The target was UPF0122 protein GX082_06655, from Eubacteriales.

Target sequence: MDMKEVVRIGLLMDLYENLLTERQRDIMHQYINEDFSLNEISELTGVTRQAAHDTVKKSIHRLERFEKALGLIKHNDELRQKLKNIKEKLNDAGVRIADKELDELISEI

Starting nanobody, numbered sequentially along the chain: QVQLQESGGGLVQAGGSLRLSCAASGSTFSFNVMGWYRQAPGKQRELVAVISSGRPLYADSVKGRFTISRDNAKNTVYLQMDSLRPEDTAVYYCNAAGGEDGEVEYWGQGTQVTVSS

Predicted structure:
């Protein structure tokens, strides 16, 4: 799994992890956030290494289906870009009074 | 064994309302996630609304018109459909996932909703 995939899966988890089953969410946290190997996950959960791998694969597929249907990553990216463009236009006009509030809003998305 | 049964479908005129219900039987636990999908003739099944412990989420096509809710004591999910349009015509499927075993996803048999102009 390359770094772009890891970053994307992290974004999907931030938005959709509550839509996974509890087992799926827990295994995904171990695999992605805590960097546990499939063997370590197998030992912790009591399932086989292949079952842990299948859960990770099914969970990623489920997250991607939600993004295809709901589009929250795409929407947040578009909104963030619009806010950055507004900030750039204000800065080009010499107006920086809103920079802190714009930066805070961008970071919350 | 867990079974999901939808009800509340039917024929309604455009602008009208329907309330779908989906009861889960054969389970002693509440599901982490429940939701509604729909499939119109010749189209792929699509997500309509989903609810977990957090806020509900809706497809753009139904935002502001449909409301998903759940009653965990009854293991039941609802879809209130207002301001119905002919393009809402589809078979609506209940979906549920999670619970004590953690990995299982269940689907209902579907209920037909037909919106006439």
């Amino acid at each position: 799994m390359d770094m772009k995939e890891v970053v994307r899966i992290g974004l999907l988890m931030d938005l959709y992890e509550n839509l996974l089953t509890e087992r799926q969410r827990d295994i995904m946290h171990q695999y992605i956030n805590e960097d546990f190997s499939l063997n370590e996950i197998s030992e912790l959960t009591g399932v086989t290494r292949q079952a842990a791998h299948d859960t990770v694969k099914k969970s990623i597929h489920r997250l991607e289906r939600f993004e295809k249907a709901l589009g929250l990553i795409k929407h947040n990216d578009e909104l963030r870009q619009k806010l950055k463009n507004i900030k750039e236009k204000l800065n080009d006009a010499g107006v920086r009074i809103a920079d802190k509030e714009l930066d805070e809003l961008i970071s919350e998305i | 064994q867990v079974q999901l049964q939808e009800s509340g479908g039917g024929l309604v005129q455009a602008g009208g309302s329907l309330r779908l219900s989906c009861a889960a039987s054969g389970s002693t636990f509440s599901f982490n996630v429940m939701g509604w999908y729909r499939q119109a003739p010749g189209k792929q099944r699509e997500l309509v609304a989903v609810i977990s412990s957090g806020r509900p989420l809706y497809a753009d096509s139904v935002k502001g018109r449909f409301t998903i809710s759940r009653d965990n004591a009854k293991n039941t999910v609802y879809l209130q459909m207002d301001s119905l349009r002919p393009e809402d015509t589809a078979v609506y499927y209940c979906n549920a996932a999670g619970g004590e075993d953690g990995e299982v996803e269940y689907w209902g048999q579907g209920t037909q909703v037909t919106v006439s102009s």

All structures and binding outcomes here came from computational predictions of the complex, and none was measured.

In the first step, under Glu103Tyr in the binder's CDR3, predicted affinity for the target went down sharply. The glutamate had rested against the target's Arg23 and hydrogen-bonded to its Thr55, whereas the tyrosine variant could not be placed on the target with confidence. A bulky, uncharged ring may have been a poor replacement for an acid beside a basic side chain. The starting design remained the current lead.

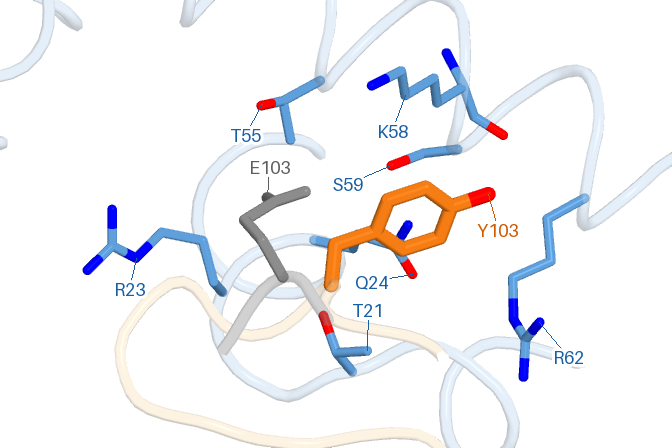
Glu103Tyr is shown on the earlier design's pose near target Arg23, Thr55 and Lys58, with the old side chain gray, the new one orange and target residues blue. The close-ups each come from a single predicted structure, whose polar contacts are dashed; some don't hold up in repeat predictions, and the text doesn't count them.

Probably, Leu57Asn in CDR2 together with Glu103Asp in CDR3 left the binder holding the target less tightly. Leu57 had lain against the target's Leu70 and Leu72, and Glu103 had reached its Arg23 and Thr55. No dependable arrangement emerged for the variant. Putting a polar amide beside those leucines could have cost hydrophobic contact, but this step could not separate that from the effect of shortening the acid. The pair was not kept.

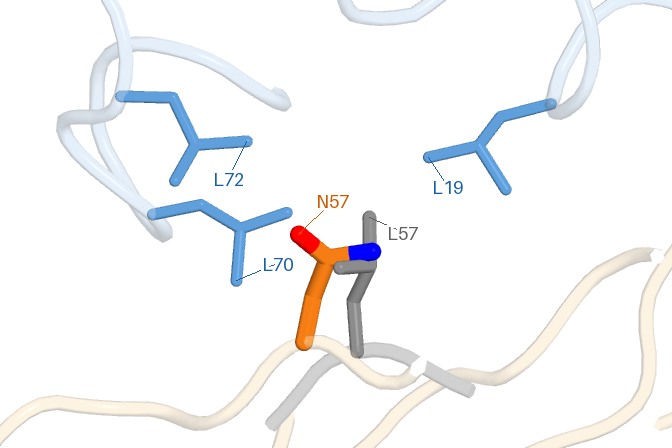
Leu57Asn is shown with target Leu19, Leu70 and Leu72.

Val33Gln in CDR1 combined with Ser52Leu in CDR2 was predicted to impair binding severely. The binder's Val33 had touched target Leu19, and its Ser52 had touched target Asn18. Where the replacements sat was uncertain. Glutamine may have been too polar for the leucine surface, or the new leucine too large for the space beside Asn18, and the current lead kept both original residues.

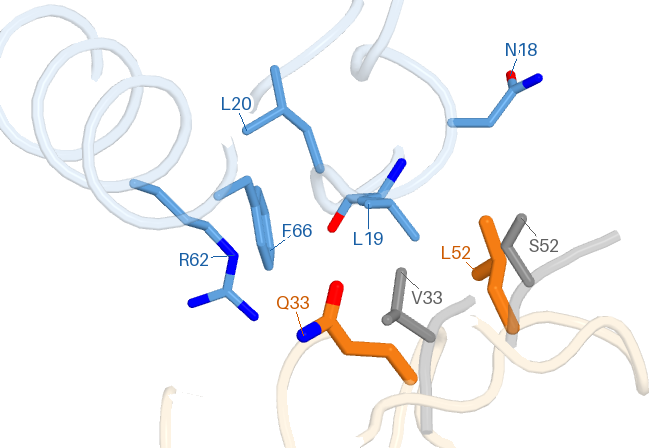
Val33Gln and Ser52Leu are shown with target Asn18, Leu19, Leu20, Arg62 and Phe66.

The Asn32Arg variant, altered in CDR1, was expected to bind the target far less tightly than the current lead. Asn32 had only grazed the target's Leu20, Glu22 and Arg25, yet with arginine there the model found no convincing complex. A long, positive side chain may have crowded this stretch or been repelled by Arg25, despite the acidic Glu22 nearby. The substitution was dropped.

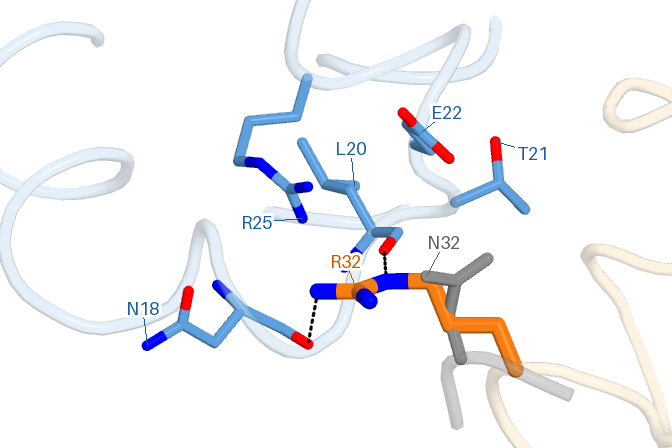
Asn32Arg is shown with target Asn18, Leu20, Thr21, Glu22 and Arg25.

With Gly102Val in place in CDR3, the binder appeared in the model to underperform the current lead by a wide margin. The glycine backbone had hydrogen-bonded to target Thr21, and the valine variant gave no trustworthy contacts to compare. Valine branches right next to the backbone, which might have restricted the shapes open to the loop. It was not retained.

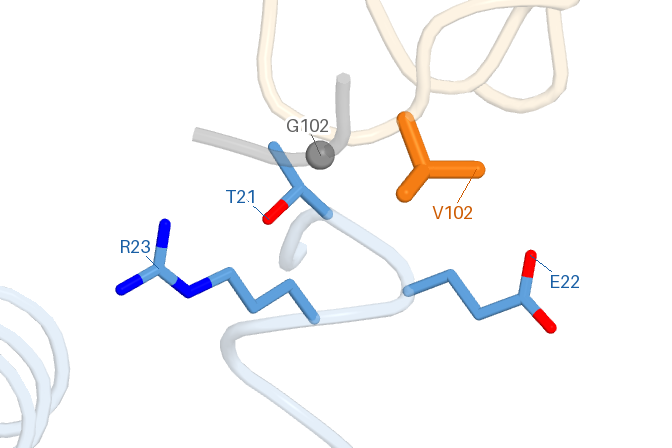
Gly102Val is shown with target Thr21, Glu22 and Arg23.

From what the model said, Gly102Leu at the same position likely enhanced binding. The binder shifted on the target. In place of glycine's backbone bond to Thr21, the leucine settled against the target's Thr21, Gln24 and Arg62, and its own backbone hydrogen-bonded to Arg62. The backbone of binder Glu100 now bonded to Thr21, while binder Ser52 exchanged simple contact with target Asn18 for a hydrogen bond to that residue's backbone and also touched target Leu19. Leucine branches farther out than valine, so it plausibly offered reach with less constraint on the loop. This variant became the current lead.

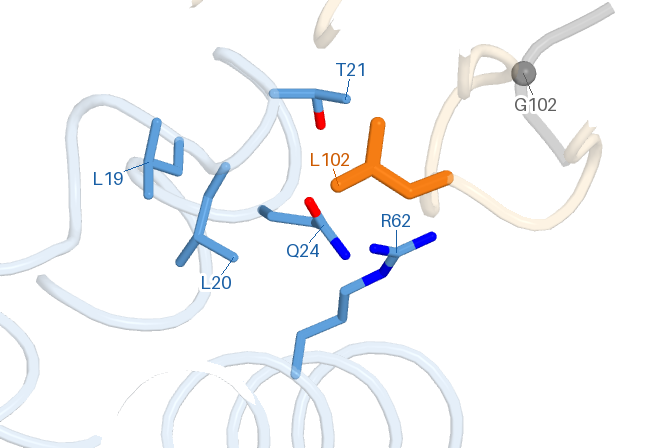
Gly102Leu is shown with target Thr21, Gln24 and Arg62, the old binder overlaid on the new pose.

Under Leu102Lys, modelled affinity for the target went down. Lysine made no lasting contact where leucine had met the target's Thr21, Gln24 and Arg62, and the binder moved again. Its Asn32 came away from Thr21, and its Ser52 returned to merely touching target Asn18, losing both the hydrogen bond and the contact with target Leu19. A positive charge was probably unwelcome so near Arg62. Leu102 stayed in the current lead.

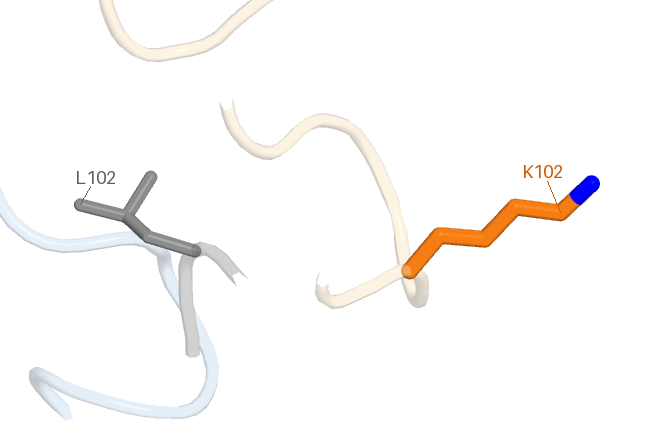
Leu102Lys is shown with the old binder overlaid on the new pose and no target residue close enough to draw.

Probably, Tyr58Arg in CDR2 left the binder gripping the target much less tightly. The tyrosine had only brushed target Leu70, and the arginine variant had no well-defined position on the target. So light a contact did not explain so large a predicted loss, although the ring may have helped support the binder's own structure. Tyr58 was kept.

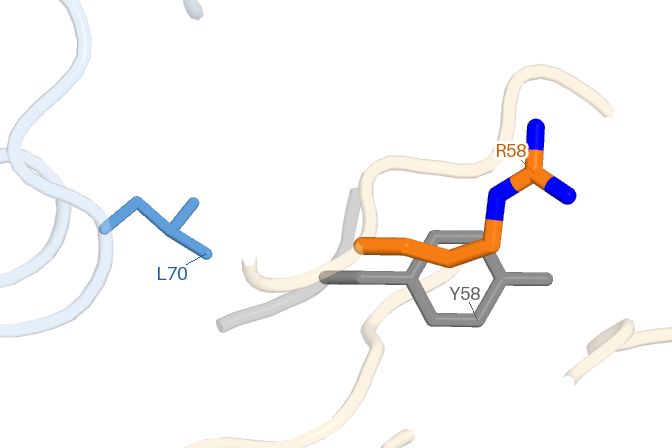
Tyr58Arg is shown with target Leu70.

Asn32Asp in CDR1 together with Glu103Asp in CDR3 was predicted to improve binding. In the current lead, Glu103 no longer had a consistent partner, whereas the shorter aspartate formed a salt bridge with target Lys58. Binder position 32 eased from firm to glancing contact with target Thr21. Elsewhere, binder Ser52 lost touch with target Leu19, and binder Asp101 with target Thr55. The salt bridge and the extra negative charge may both have suited this largely basic surface, but neither substitution was tested alone. Glu103Asp had earlier been part of a losing pair, which suggested that its companion or the surrounding loop mattered. Both aspartates were carried forward.

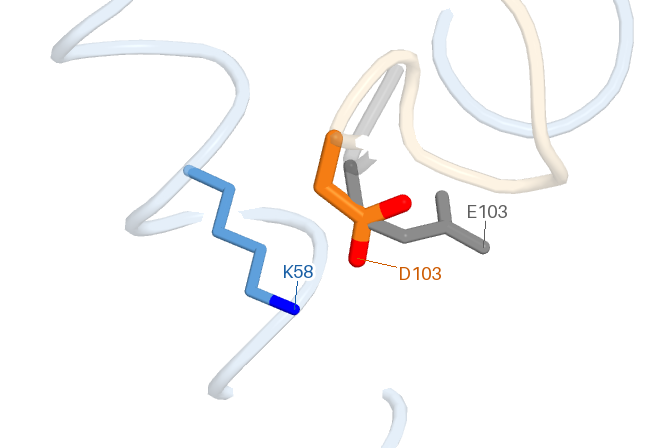
Glu103Asp is shown with target Lys58.

The variant with Ser52Thr and Gly54Leu, both in CDR2, was expected to bind the target much less tightly than the current lead. Ser52 had hydrogen-bonded to the backbone of target Asn18, with Gly54 just skimming the same residue, and the new complex was too uncertain to interpret. Both substitutions added bulk where the loop approached the target, so crowding was a reasonable guess, as was the loss of glycine's flexibility. Neither was adopted.

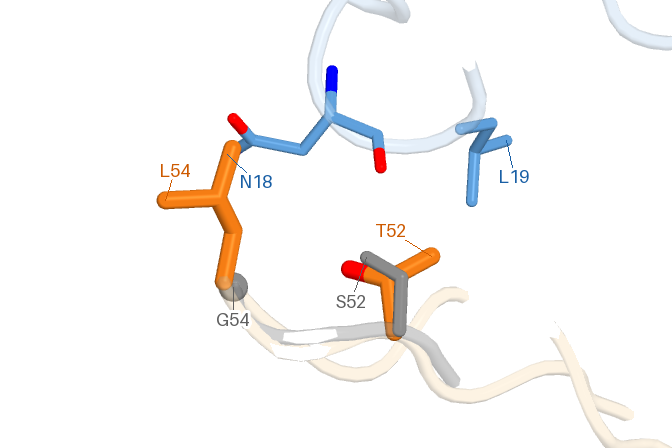
Ser52Thr and Gly54Leu are shown on the earlier design's pose with target Asn18 and Leu19.

With Gly99Leu and Glu105Tyr in place in CDR3, the modelled binder appeared to fall far short of the current lead. Gly99 had been at the edge of contact with target Thr21, and Glu105 had formed a salt bridge with target Arg65. The variant could not be positioned reliably. Tyrosine lacks the charge for that bridge, which offered one explanation, though leucine might also have distorted the loop. The pair was set aside.

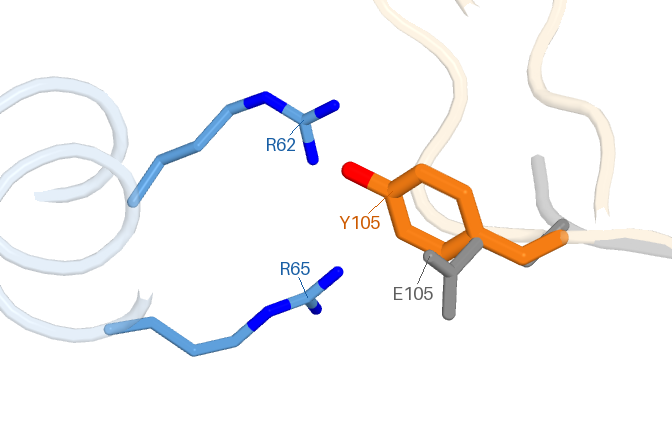
Glu105Tyr is shown on the earlier design's pose with target Arg62 and Arg65.

From what the model said, Arg55Ser in CDR2 with Glu100Gly in CDR3 likely enhanced binding. Binder position 55 had no persistent contact before or after, and position 100 gave up its backbone hydrogen bond to target Thr21. The binder's Asp103 bonded to Thr21 instead, leaving its salt bridge with target Lys58. These exchanges did not clearly account for the gain. Glycine may have let CDR3 settle more comfortably, or removing an arginine may have helped near a basic surface. Both substitutions entered the current lead.

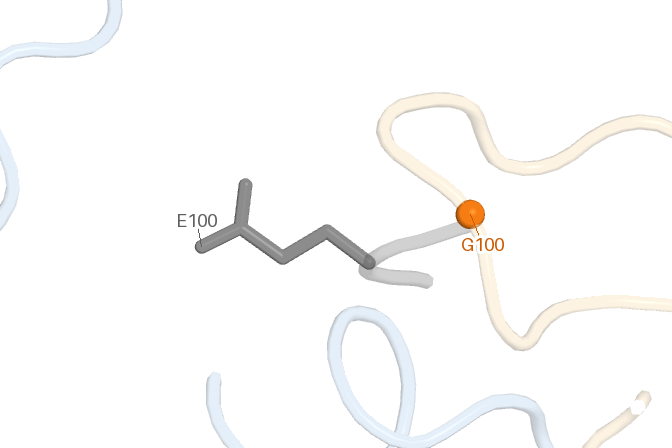
Glu100Gly is shown with the old binder overlaid on the new pose and no target residue near enough to draw.

Under Tyr58Phe in CDR2 and Asp103His in CDR3, computed affinity went down steeply. Phenylalanine brushed target Leu70 just as tyrosine had. Histidine still leaned on target Arg23 but lacked aspartate's hydrogen bond to target Thr21. Losing that bond and the negative charge beside Arg23 seemed the readier explanation, although a role for the tyrosine hydroxyl could not be excluded. The current lead was unchanged.

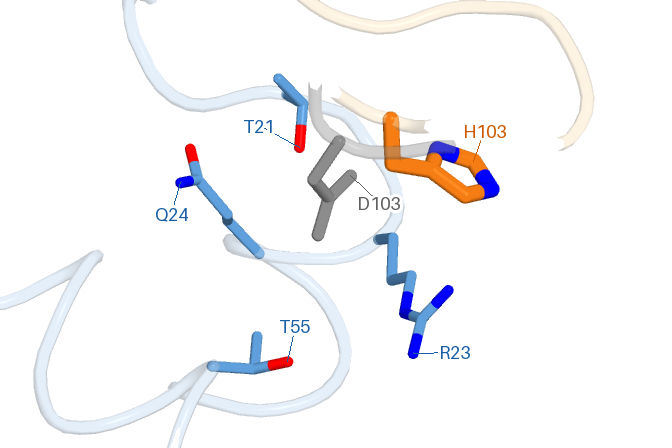
Asp103His is shown with target Thr21, Arg23, Gln24 and Thr55.

Phe29Ser in CDR1 made essentially no difference to predicted binding. Neither side chain engaged the target consistently, which was probably why such a marked chemical change was tolerated. The binder's Asp103 gained a hydrogen bond to target Gln24 and came off target Arg23, with no evident net benefit. The current lead kept Phe29.

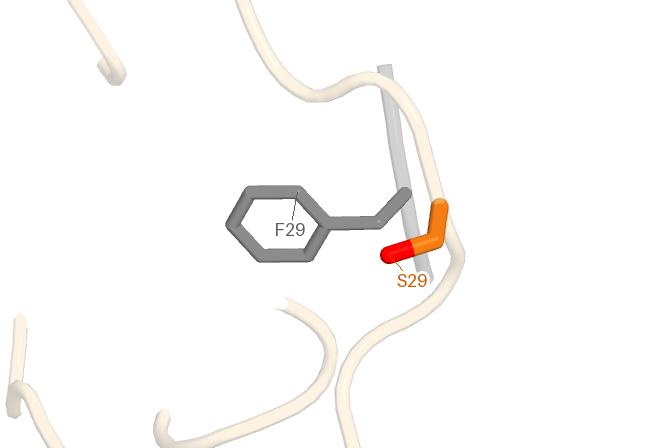
Phe29Ser is shown with no target residue close enough to draw.

Probably, Gly54Asn in CDR2 with Gly98Asn in CDR3 greatly impaired binding in the model. The glycines had made only fleeting contact, Gly54 with target Asn18 and Gly98 with target Thr21, and the variant yielded no credible placement. Either site may have needed glycine's small size or the backbone angles it allows. Both glycines were retained.

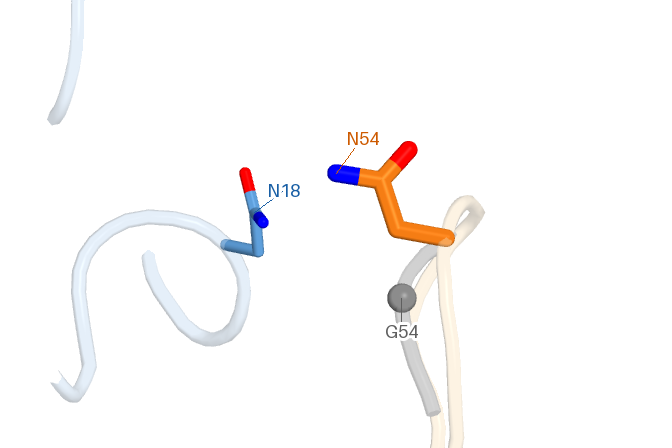
Gly54Asn is shown with target Asn18.

The variant pairing Leu57Met in CDR2 with Gly98Asn in CDR3 was expected to bind the target far less tightly than the current lead. Methionine preserved leucine's contacts with the target's Leu19 and Leu70 and also reached its Tyr16, while Asn98 grazed target Thr21 as glycine had. Binder Asp103 again traded contact with target Arg23 for a hydrogen bond to target Gln24. The contacts did not explain the loss. Gly98Asn was common to this step and the previous one, which made it a suspect without isolating it. Neither substitution was kept.

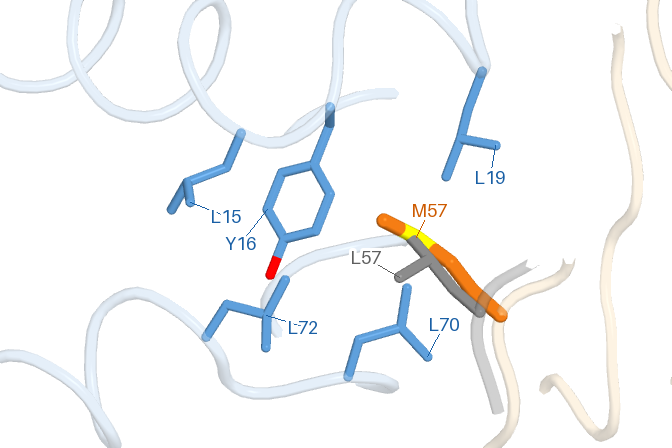
Leu57Met is shown with target Leu15, Tyr16, Leu19, Leu70 and Leu72.

The best design overall carried Asn32Asp, Arg55Ser, Glu100Gly, Gly102Leu and Glu103Asp. It was predicted to bind far better than the starting nanobody, with moderate confidence in the modelled interface.

Final sequence: QVQLQESGGGLVQAGGSLRLSCAASGSTFSFDVMGWYRQAPGKQRELVAVISSGSPLYADSVKGRFTISRDNAKNTVYLQMDSLRPEDTAVYYCNAAGGGDLDVEYWGQGTQVTVSS

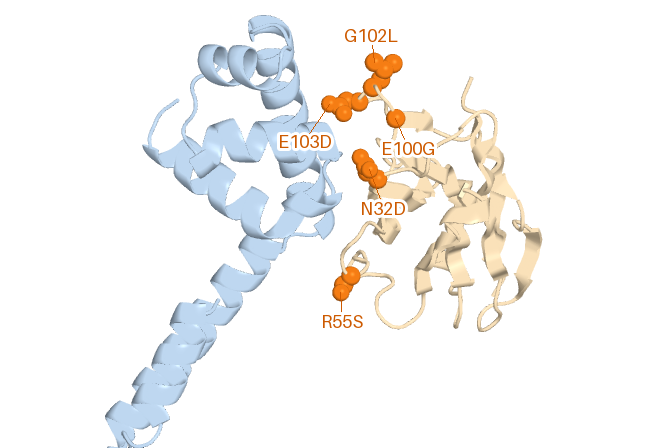
The whole final complex is shown with the target pale blue, the binder pale orange and the side chains that differ from the start as orange spheres.

Taken together, the predictions favored a binder that covered the target's hydrophobic patch and brought acids to its basic residues. In the final complex, the binder's aliphatic Val33, Leu47, Val50 and Leu57 covered the helical surface formed by target Leu19, Phe66, Ala69 and Leu70, and its small, polar Ser52 bonded to the backbone of target Asn18. Binder Asp103 bonded to target Thr21 and lay against Arg23, while binder Glu105 formed salt bridges with target Arg62 and Arg65. Binder Asp32 touched Thr21 and bonded to the backbone of target Glu22, though this brought like charges close together. At binder position 102, leucine was preferred to glycine, valine and lysine, even though it was not among the final complex's main contacts.

The predictions disfavored positive side chains at binder positions 32, 58 and 102, valine at 102 and tyrosine at 103. On the weaker evidence of paired substitutions, they also favored keeping acids at 103 and 105, avoiding polar replacements at 33 and 57, and leaving Ser52 and the glycines at 54, 98 and 99 small.